The starting design was a 64-residue minibinder whose three helices lay against a largely helical face of its target, a WXG100 family type VII secretion target protein from Streptomyces. All structures here were modeled, and the binding outcomes are predictions drawn from them rather than measurements.

Target sequence: GEKLLGEGIDYTTDKIGDGLDHVGAHKWADVVEDWGDGVASDLGATPGEQQLGETDEADELVHGNPSKIRESAKHLRDFHSAFDKVGQGLKKVDSSGWKGEGGDAFRKKFGVHPAKWTQASEACRSAAGALESYADTVKWAQGQAKEAVELYKKGVKASKEAFEAHKEKVESYKAKAKSGEDPGPEP

Starting binder: SIENMSAEELNALIIELLTAWYRKEGGDPDSPLFQRSAAQLREIIKGFTKLERIILIRLFRSLL

The predicted pose of the binder on its target:
């Protein structure tokens, strides 16, 4: 259970980093990879057990599979939610009675660090948004390629039909000319 | 070895790390006020998933 979750997080963060590098969002890629790799390691993930062996799965982010890209974005949104829950839980701890520099340091770290937790959480949200936009772009490009292929097929069919119709007119003309019938204007 | 810890072991580690950090910063972990705050955190983390516990552990370790 936990090992498989860690492997899923590690695989997802690695693929997200690759995708963000591909679209030039390197600053978010580093944040996501560093944080995700650490969490995956603590969950017991073994990076070597992530299979790049299925060409389709590894190729889907490289070759642009919109559904897989969106799945990775969803995992980032779930990670963002986990960060948020931890941060909200820490805010519920009453540290007002902690005396001395230890209490002051805790409040400074977490009074200032809610912004840094928000920063890490927002990095995950922003990376998810970037991947969603990338998935939309890939889906649009695949649709354009499909439409272009369909237009090409229609053009080939139309050219072939026009050629066959002309060929029939030529054969009809020849048959009438040979029989002495008026063949009409030459095709 | 964190990957093999139970929820109870992870929760105990969270409290241990907070206590170690507080002591490092000059606080007295035996103080009733710190113990009340630690008890509050102990109750909050009972509702955490393993992922949330690990995030918190990494946070507290970053403070040490």
């Amino acid at each position: 259970g936990e090992k498989l979750l860690g492997e899923g997080i590690d695989y997802t963060t690695d693929k997200i980093g690759d995708g963000l590098d591909h679209v030039g969002a390197h600053k978010w890629a580093d944040v996501v990879e560093d944080w995700g790799d650490g969490v995956a390691s603590d969950l017991g993930a073994t990076p070597g057990e992530q299979q790049l062996g299925e060409t389709d799965e590894a190729d889907e982010l490289v070759h642009g599979n919109p559904s897989k890209i969106r799945e990775s974005a969803k995992h980032l949104r779930d990670f963002h939610s986990a960060f948020d829950k931890v941060g909200q839980g820490l805010k519920k701890v009453d540290s007002s009675g902690w005396k001395g520099e230890g209490g002051d340091a805790f409040r400074k770290k977490f009074g200032v660090h809610p912004a840094k937790w928000t920063q890490a959480s927002e990095a995950c949200r922003s990376a998810a948004g970037a991947l969603e936009s990338y998935a939309d772009t890939v889906k649009w490009a695949q649709g354009q390629a499909k439409e272009a292929v369909e237009l090409y097929k229609k053009g080939v069919k139309a050219s072939k039909e026009a050629f066959e119709a002309h060929k029939e007119k030529v054969e009809s003309y020849k048959a009438k000319a040979k029989s002495g019938e008026d063949p009409g204007p030459e095709p | 070895s964190i990957e093999n810890m139970s929820a109870e072991e992870l929760n105990a580690l969270i409290i241990e790390l907070l206590t170690a950090w507080y002591r490092k910063e000059g606080g007295d972990p035996d103080s009733p006020l710190f113990q009340r705050s630690a008890a509050q955190l102990r109750e909050i983390i009972k509702g955490f998933t393993k992922l949330e516990r690990i995030i918190l552990i990494r946070l507290f370790r970053s403070l040490l």

The binder's third helix laid Leu51, Ile55, Leu56 and Leu59 along a hydrophobic strip that included target Phe79, Val86 and Trp117, while binder Glu52 and Arg58 formed salt bridges with target Lys85 and Asp42, respectively. The second helix followed the target from Lys85 to Trp98, and the first covered target Trp98 and Phe106. This design was the first template, the best sequence so far against which each round was judged.

Round 1 combined F48L and I55W and was strongly disfavored by the calculation. Binder Phe48 had rested on target Lys85 and Val86, and binder Ile55 among target Phe79, Ala82, Phe83 and Val86. The variant could not be placed reliably. Tryptophan may have been too bulky there, although losing the ring at 48 could also have mattered.

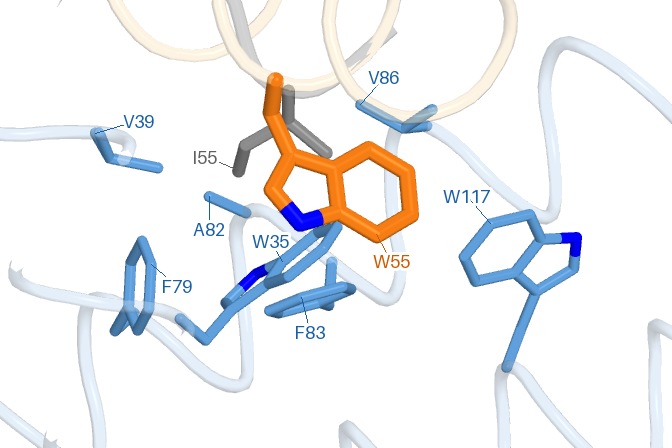
I55W laid onto the template's pose near target Phe79, Phe83 and Val86, with the old side chain gray, the new one orange and target residues blue. Throughout, dashed lines are the polar contacts of just the one model drawn; the text counts only contacts that most of the models share.

In round 2, L41F and I55R were predicted to destabilize the complex severely. Binder Leu41 had touched target Val93, but no dependable arrangement emerged for the variant. Putting a charge into the hydrophobic surroundings of binder position 55 was a plausible cause, though it was not separated from the larger side chain at 41.

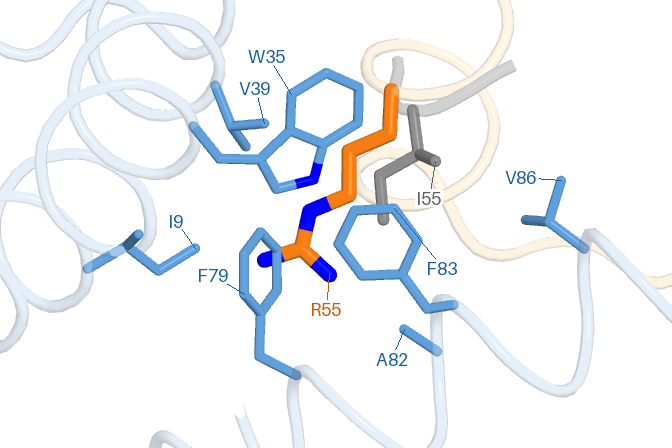
I55R overlaid on the template's pose, beside target Phe79, Ala82, Phe83 and Val86.

Round 3 tried R58F alone, which left the design about as likely to bind, by the model. Binder Arg58 had contacted target Gly38 and Val39 and paired with Asp42, whereas the phenylalanine leaned on target Trp28. The aromatic contact may have offset the lost salt bridge. The template was unchanged.

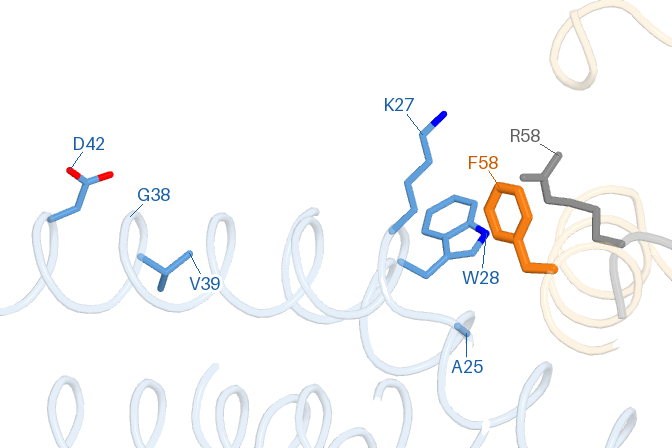
R58F with target Trp28, Gly38, Val39 and Asp42.

L59Y, in round 4, was predicted to stabilize the complex and entered the template. On the binder's third helix, Leu59 had touched target Phe110 and Trp117. Tyrosine stayed against Trp117 and reached target His113, forming a hydrogen bond. A ring tipped with a hydroxyl probably suited this spot, where a hydrophobic surface met a polar side chain.

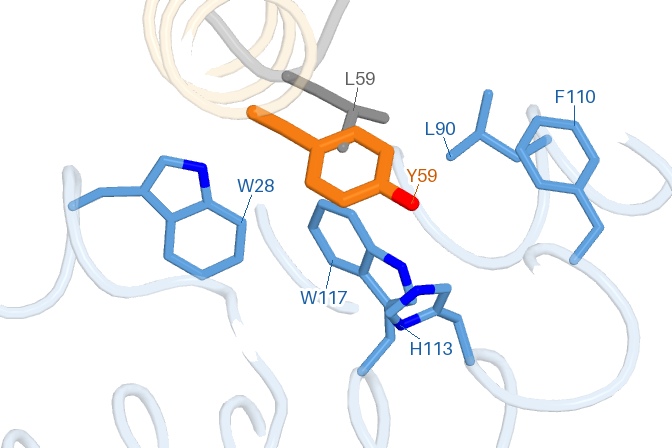
L59Y among target Phe110, His113 and Trp117.

Round 5 paired W21E with L51F; the calculation disfavored the pair, and it was dropped. Binder Trp21 had covered target Ala105, Phe106 and Lys109, while glutamate formed a salt bridge with Lys109 and touched target Phe110. Binder Phe51 kept leucine's contacts with target Phe79 and Ala82 but not Asp78. Losing the broad indole surface seemed the likelier cost.

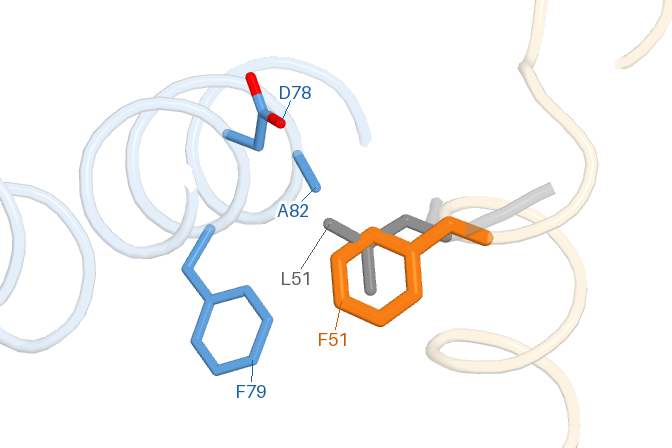
L51F next to target Asp78, Phe79 and Ala82.

With L18F and S31D, round 6 gave a design more likely to bind, by the model, and both mutations were carried forward. In the binder's first helix, Leu18 had only grazed target Phe106, and phenylalanine settled against it. Binder loop position 31 made no lasting target contact in either form. Closer aromatic packing could explain the gain, but neither mutation was tested alone.

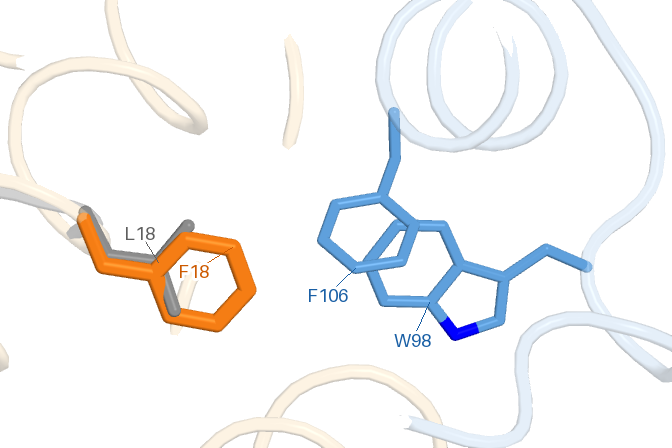
L18F near target Trp98 and Phe106, with the old binder laid onto the new pose.

Round 7 introduced I2R and Y59M, which were predicted to destabilize the complex greatly and were not kept. Binder Ile2 had brushed target Asp42, and arginine found no steady partner. Binder Tyr59 lay on target Trp117 in this template, while methionine touched target Trp28, Phe110 and Trp117. These contacts did not explain so large a drop, though a flexible chain may have replaced the rigid ring poorly.

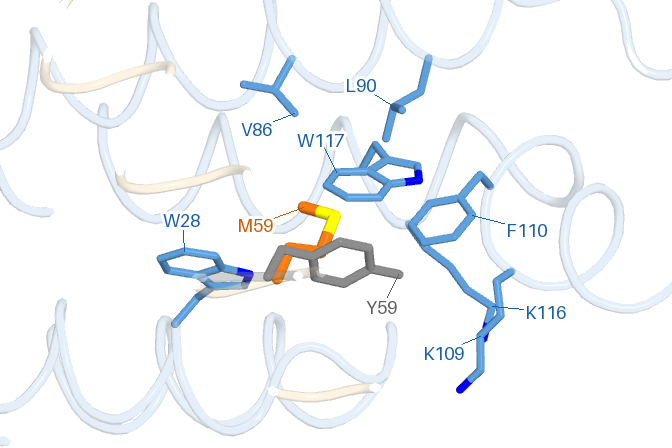
Y59M with target Trp28, Phe110 and Trp117.

E25W and L51V, in round 8, were disfavored by the calculation, so the template stood. Binder Glu25 gave up its salt bridge with target Lys109, and tryptophan instead met target Ala105, with a backbone hydrogen bond to Gly102. Binder Leu51 had sat against target Phe79 and Ala82, whereas valine only skimmed target Leu5 and Phe79. Either the lost charge pair or the shorter reach could have been responsible.

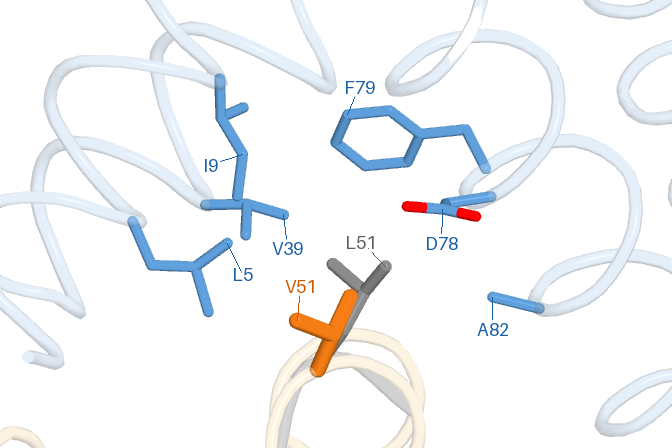
L51V near target Leu5, Phe79 and Ala82.

Round 9, K50W, made no appreciable difference to the calculation. Neither lysine nor tryptophan at this third-helix position held a consistent target contact, which probably explained the indifference. Binder Ile55 and Arg58 gained contact with target Trp28 without evident benefit, and the mutation was set aside.

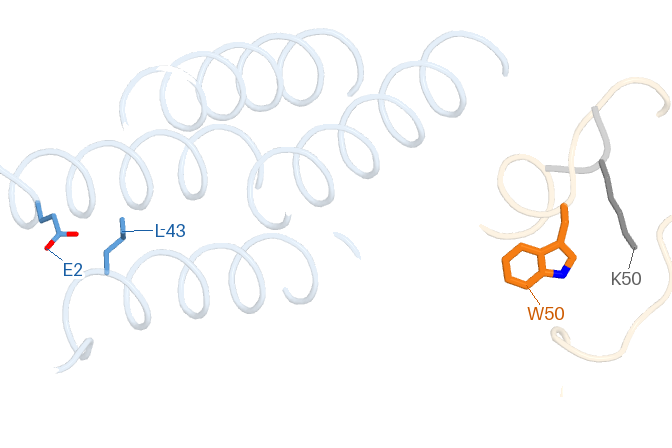
K50W with target Glu2 and Leu43.

In round 10, S37W and L56N made the design far less likely to bind, by the model, and were discarded. Binder Ser37 had lightly touched target Val93, Asp94 and Trp98, and binder Leu56 had lain against target Val86 and Trp117. The variant had no trustworthy placement. Tryptophan may have crowded the target loop, or asparagine may have left a polar amide unsatisfied on a hydrophobic surface.

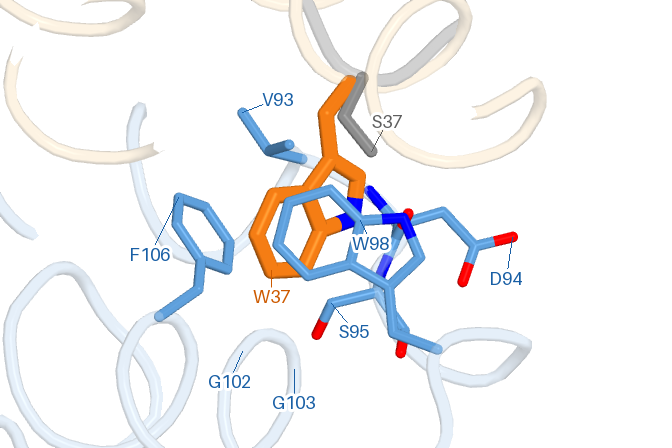
S37W superimposed on the template's pose, by target Val93, Asp94 and Trp98.

K50V, in round 11, was neither favored nor disfavored by the calculation and was not adopted. Valine reached target Leu5, where lysine had made no steady contact. Together with the tryptophan result, this suggested that binder position 50 contributed little.

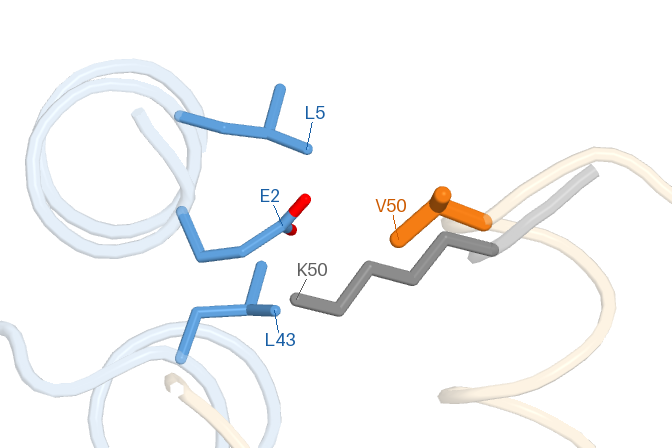
K50V beside target Glu2, Leu5 and Leu43.

Round 12 tested I44M, which was predicted to destabilize the complex and was left out. On the binder's second helix, Ile44 had contacted target Gly89 and Lys92, but methionine retained only Gly89. Binder Leu56 also parted from target Trp117. The branched, less flexible isoleucine probably fitted the shallow surface around the glycine better.

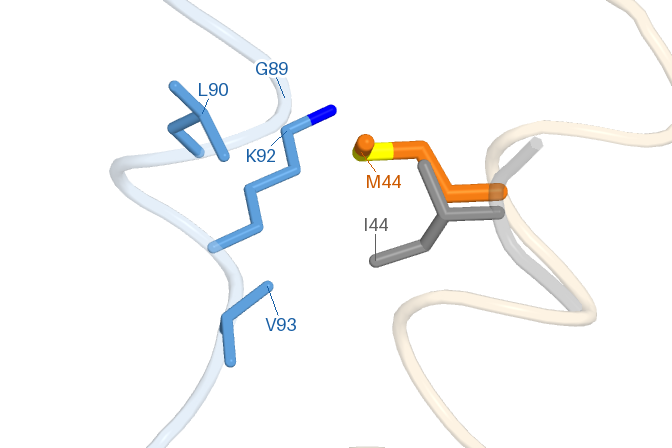
I44M against target Gly89, Lys92 and Val93.

Round 13 brought L41I and L51F, a pair favored by the calculation and taken into the template. Binder Ile41 kept leucine's contact with target Val93 and added Phe110, while binder Phe51 covered target Phe79 and Ala82 as leucine had. The binder also shifted, bringing its Gln40 against target Val93 and its Tyr59 against target Val23. The gain may have come from this overall reseating, and neither mutation could be credited alone.

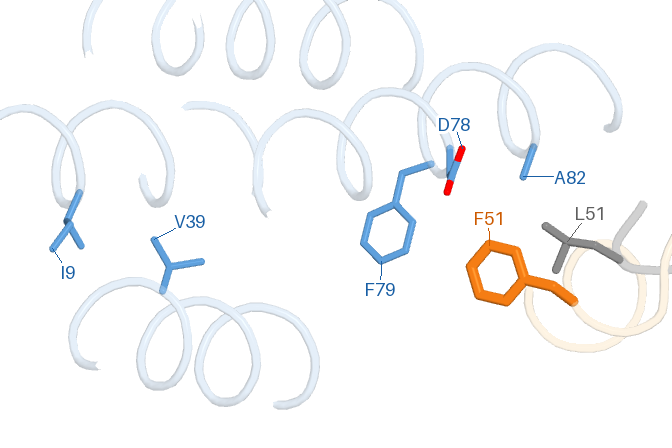
L51F with target Val39, Phe79 and Ala82.

In round 14, I55A and L56Y were heavily disfavored by the calculation and were rejected. Binder Ile55 had nestled among target Trp28, Ala82, Phe83, Val86 and Trp117, whereas alanine touched only target Trp35 and Trp117. Binder Tyr56 stayed on target Val86, hydrogen-bonded to its backbone, and exchanged target Trp117 for Leu90. The new bond apparently could not make up for the lost hydrophobic packing.

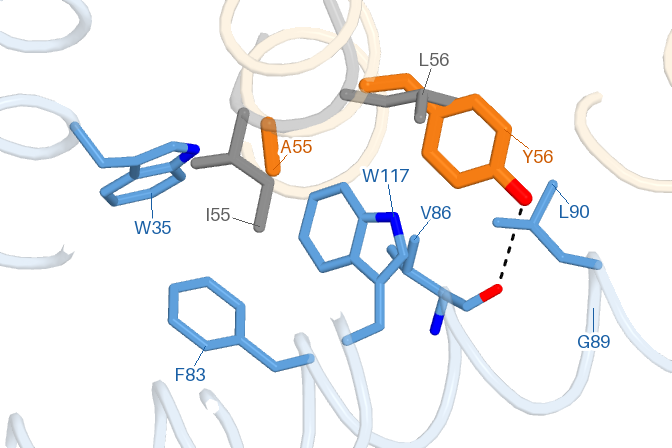
I55A and L56Y near target Trp35, Val86, Leu90 and Trp117, with the old binder laid onto the new pose.

F18V and Y59P, in round 15, were predicted to destabilize the complex sharply. Binder Phe18 had rested on target Phe106 and Phe110, and binder Tyr59 on target Val23, His113 and Trp117. The model found no convincing way to seat the variant. Both rings were gone, and proline, which lacks a backbone amide hydrogen, may also have distorted the third helix.

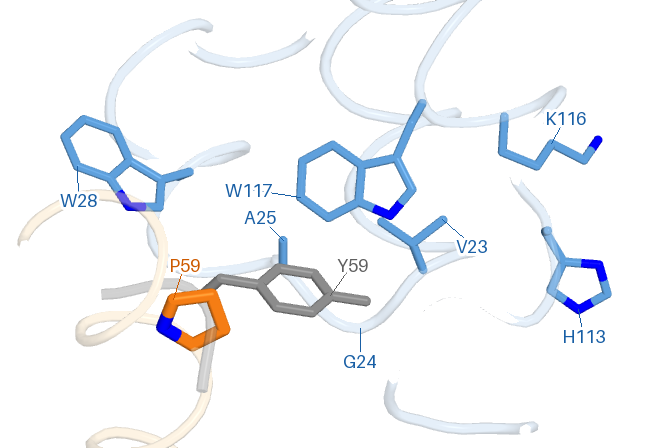
Y59P laid onto the template's pose, near target Val23, His113 and Trp117.

The best design overall was the template from round 13, carrying L18F, S31D, L41I, L51F and L59Y. By the model, it was far more likely to bind than the starting design, and its interface was predicted with confidence.

Final binder: SIENMSAEELNALIIELFTAWYRKEGGDPDDPLFQRSAAQIREIIKGFTKFERIILIRYFRSLL

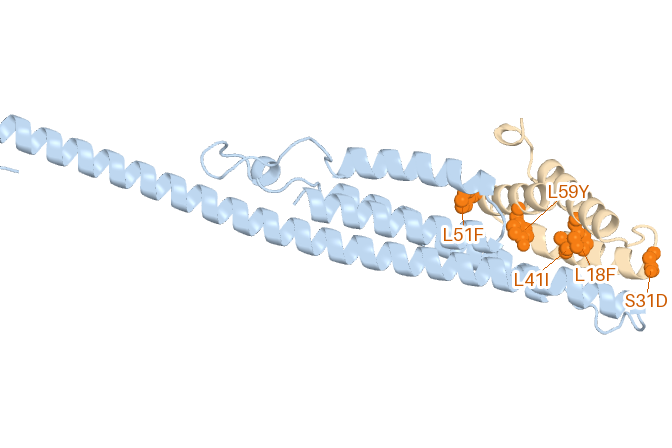
The whole final complex, with the target pale blue, the binder pale orange and the side chains that differ from the start as orange spheres.

Against this target, the predictions favored broad hydrophobic coverage with polar contacts at its edges. On the binder's third helix, that meant a sizable nonpolar side chain at 51 over target Phe79 and Ala82, aliphatic residues at 55 and 56 against target Val86 and Trp117, and tyrosine at 59 reaching target His113. On the first helix, the favored designs had aromatic rings at 18 and 21 facing target Phe106 and Phe110. On the second, they had isoleucines at 41 and 44 along target Gly89 to Val93. Binder Glu25 and Glu52 supplied salt bridges to target Lys109 and Lys85.

Binder position 50 tolerated both substitutions tried, and 58 accepted phenylalanine. The predictions argued against methionine at 44. They also disfavored designs with a very large, charged or tiny residue at 55, a polar group at 56, bulk at 37, or no ring at 18, 21 or 59, although most of that evidence came from paired mutations.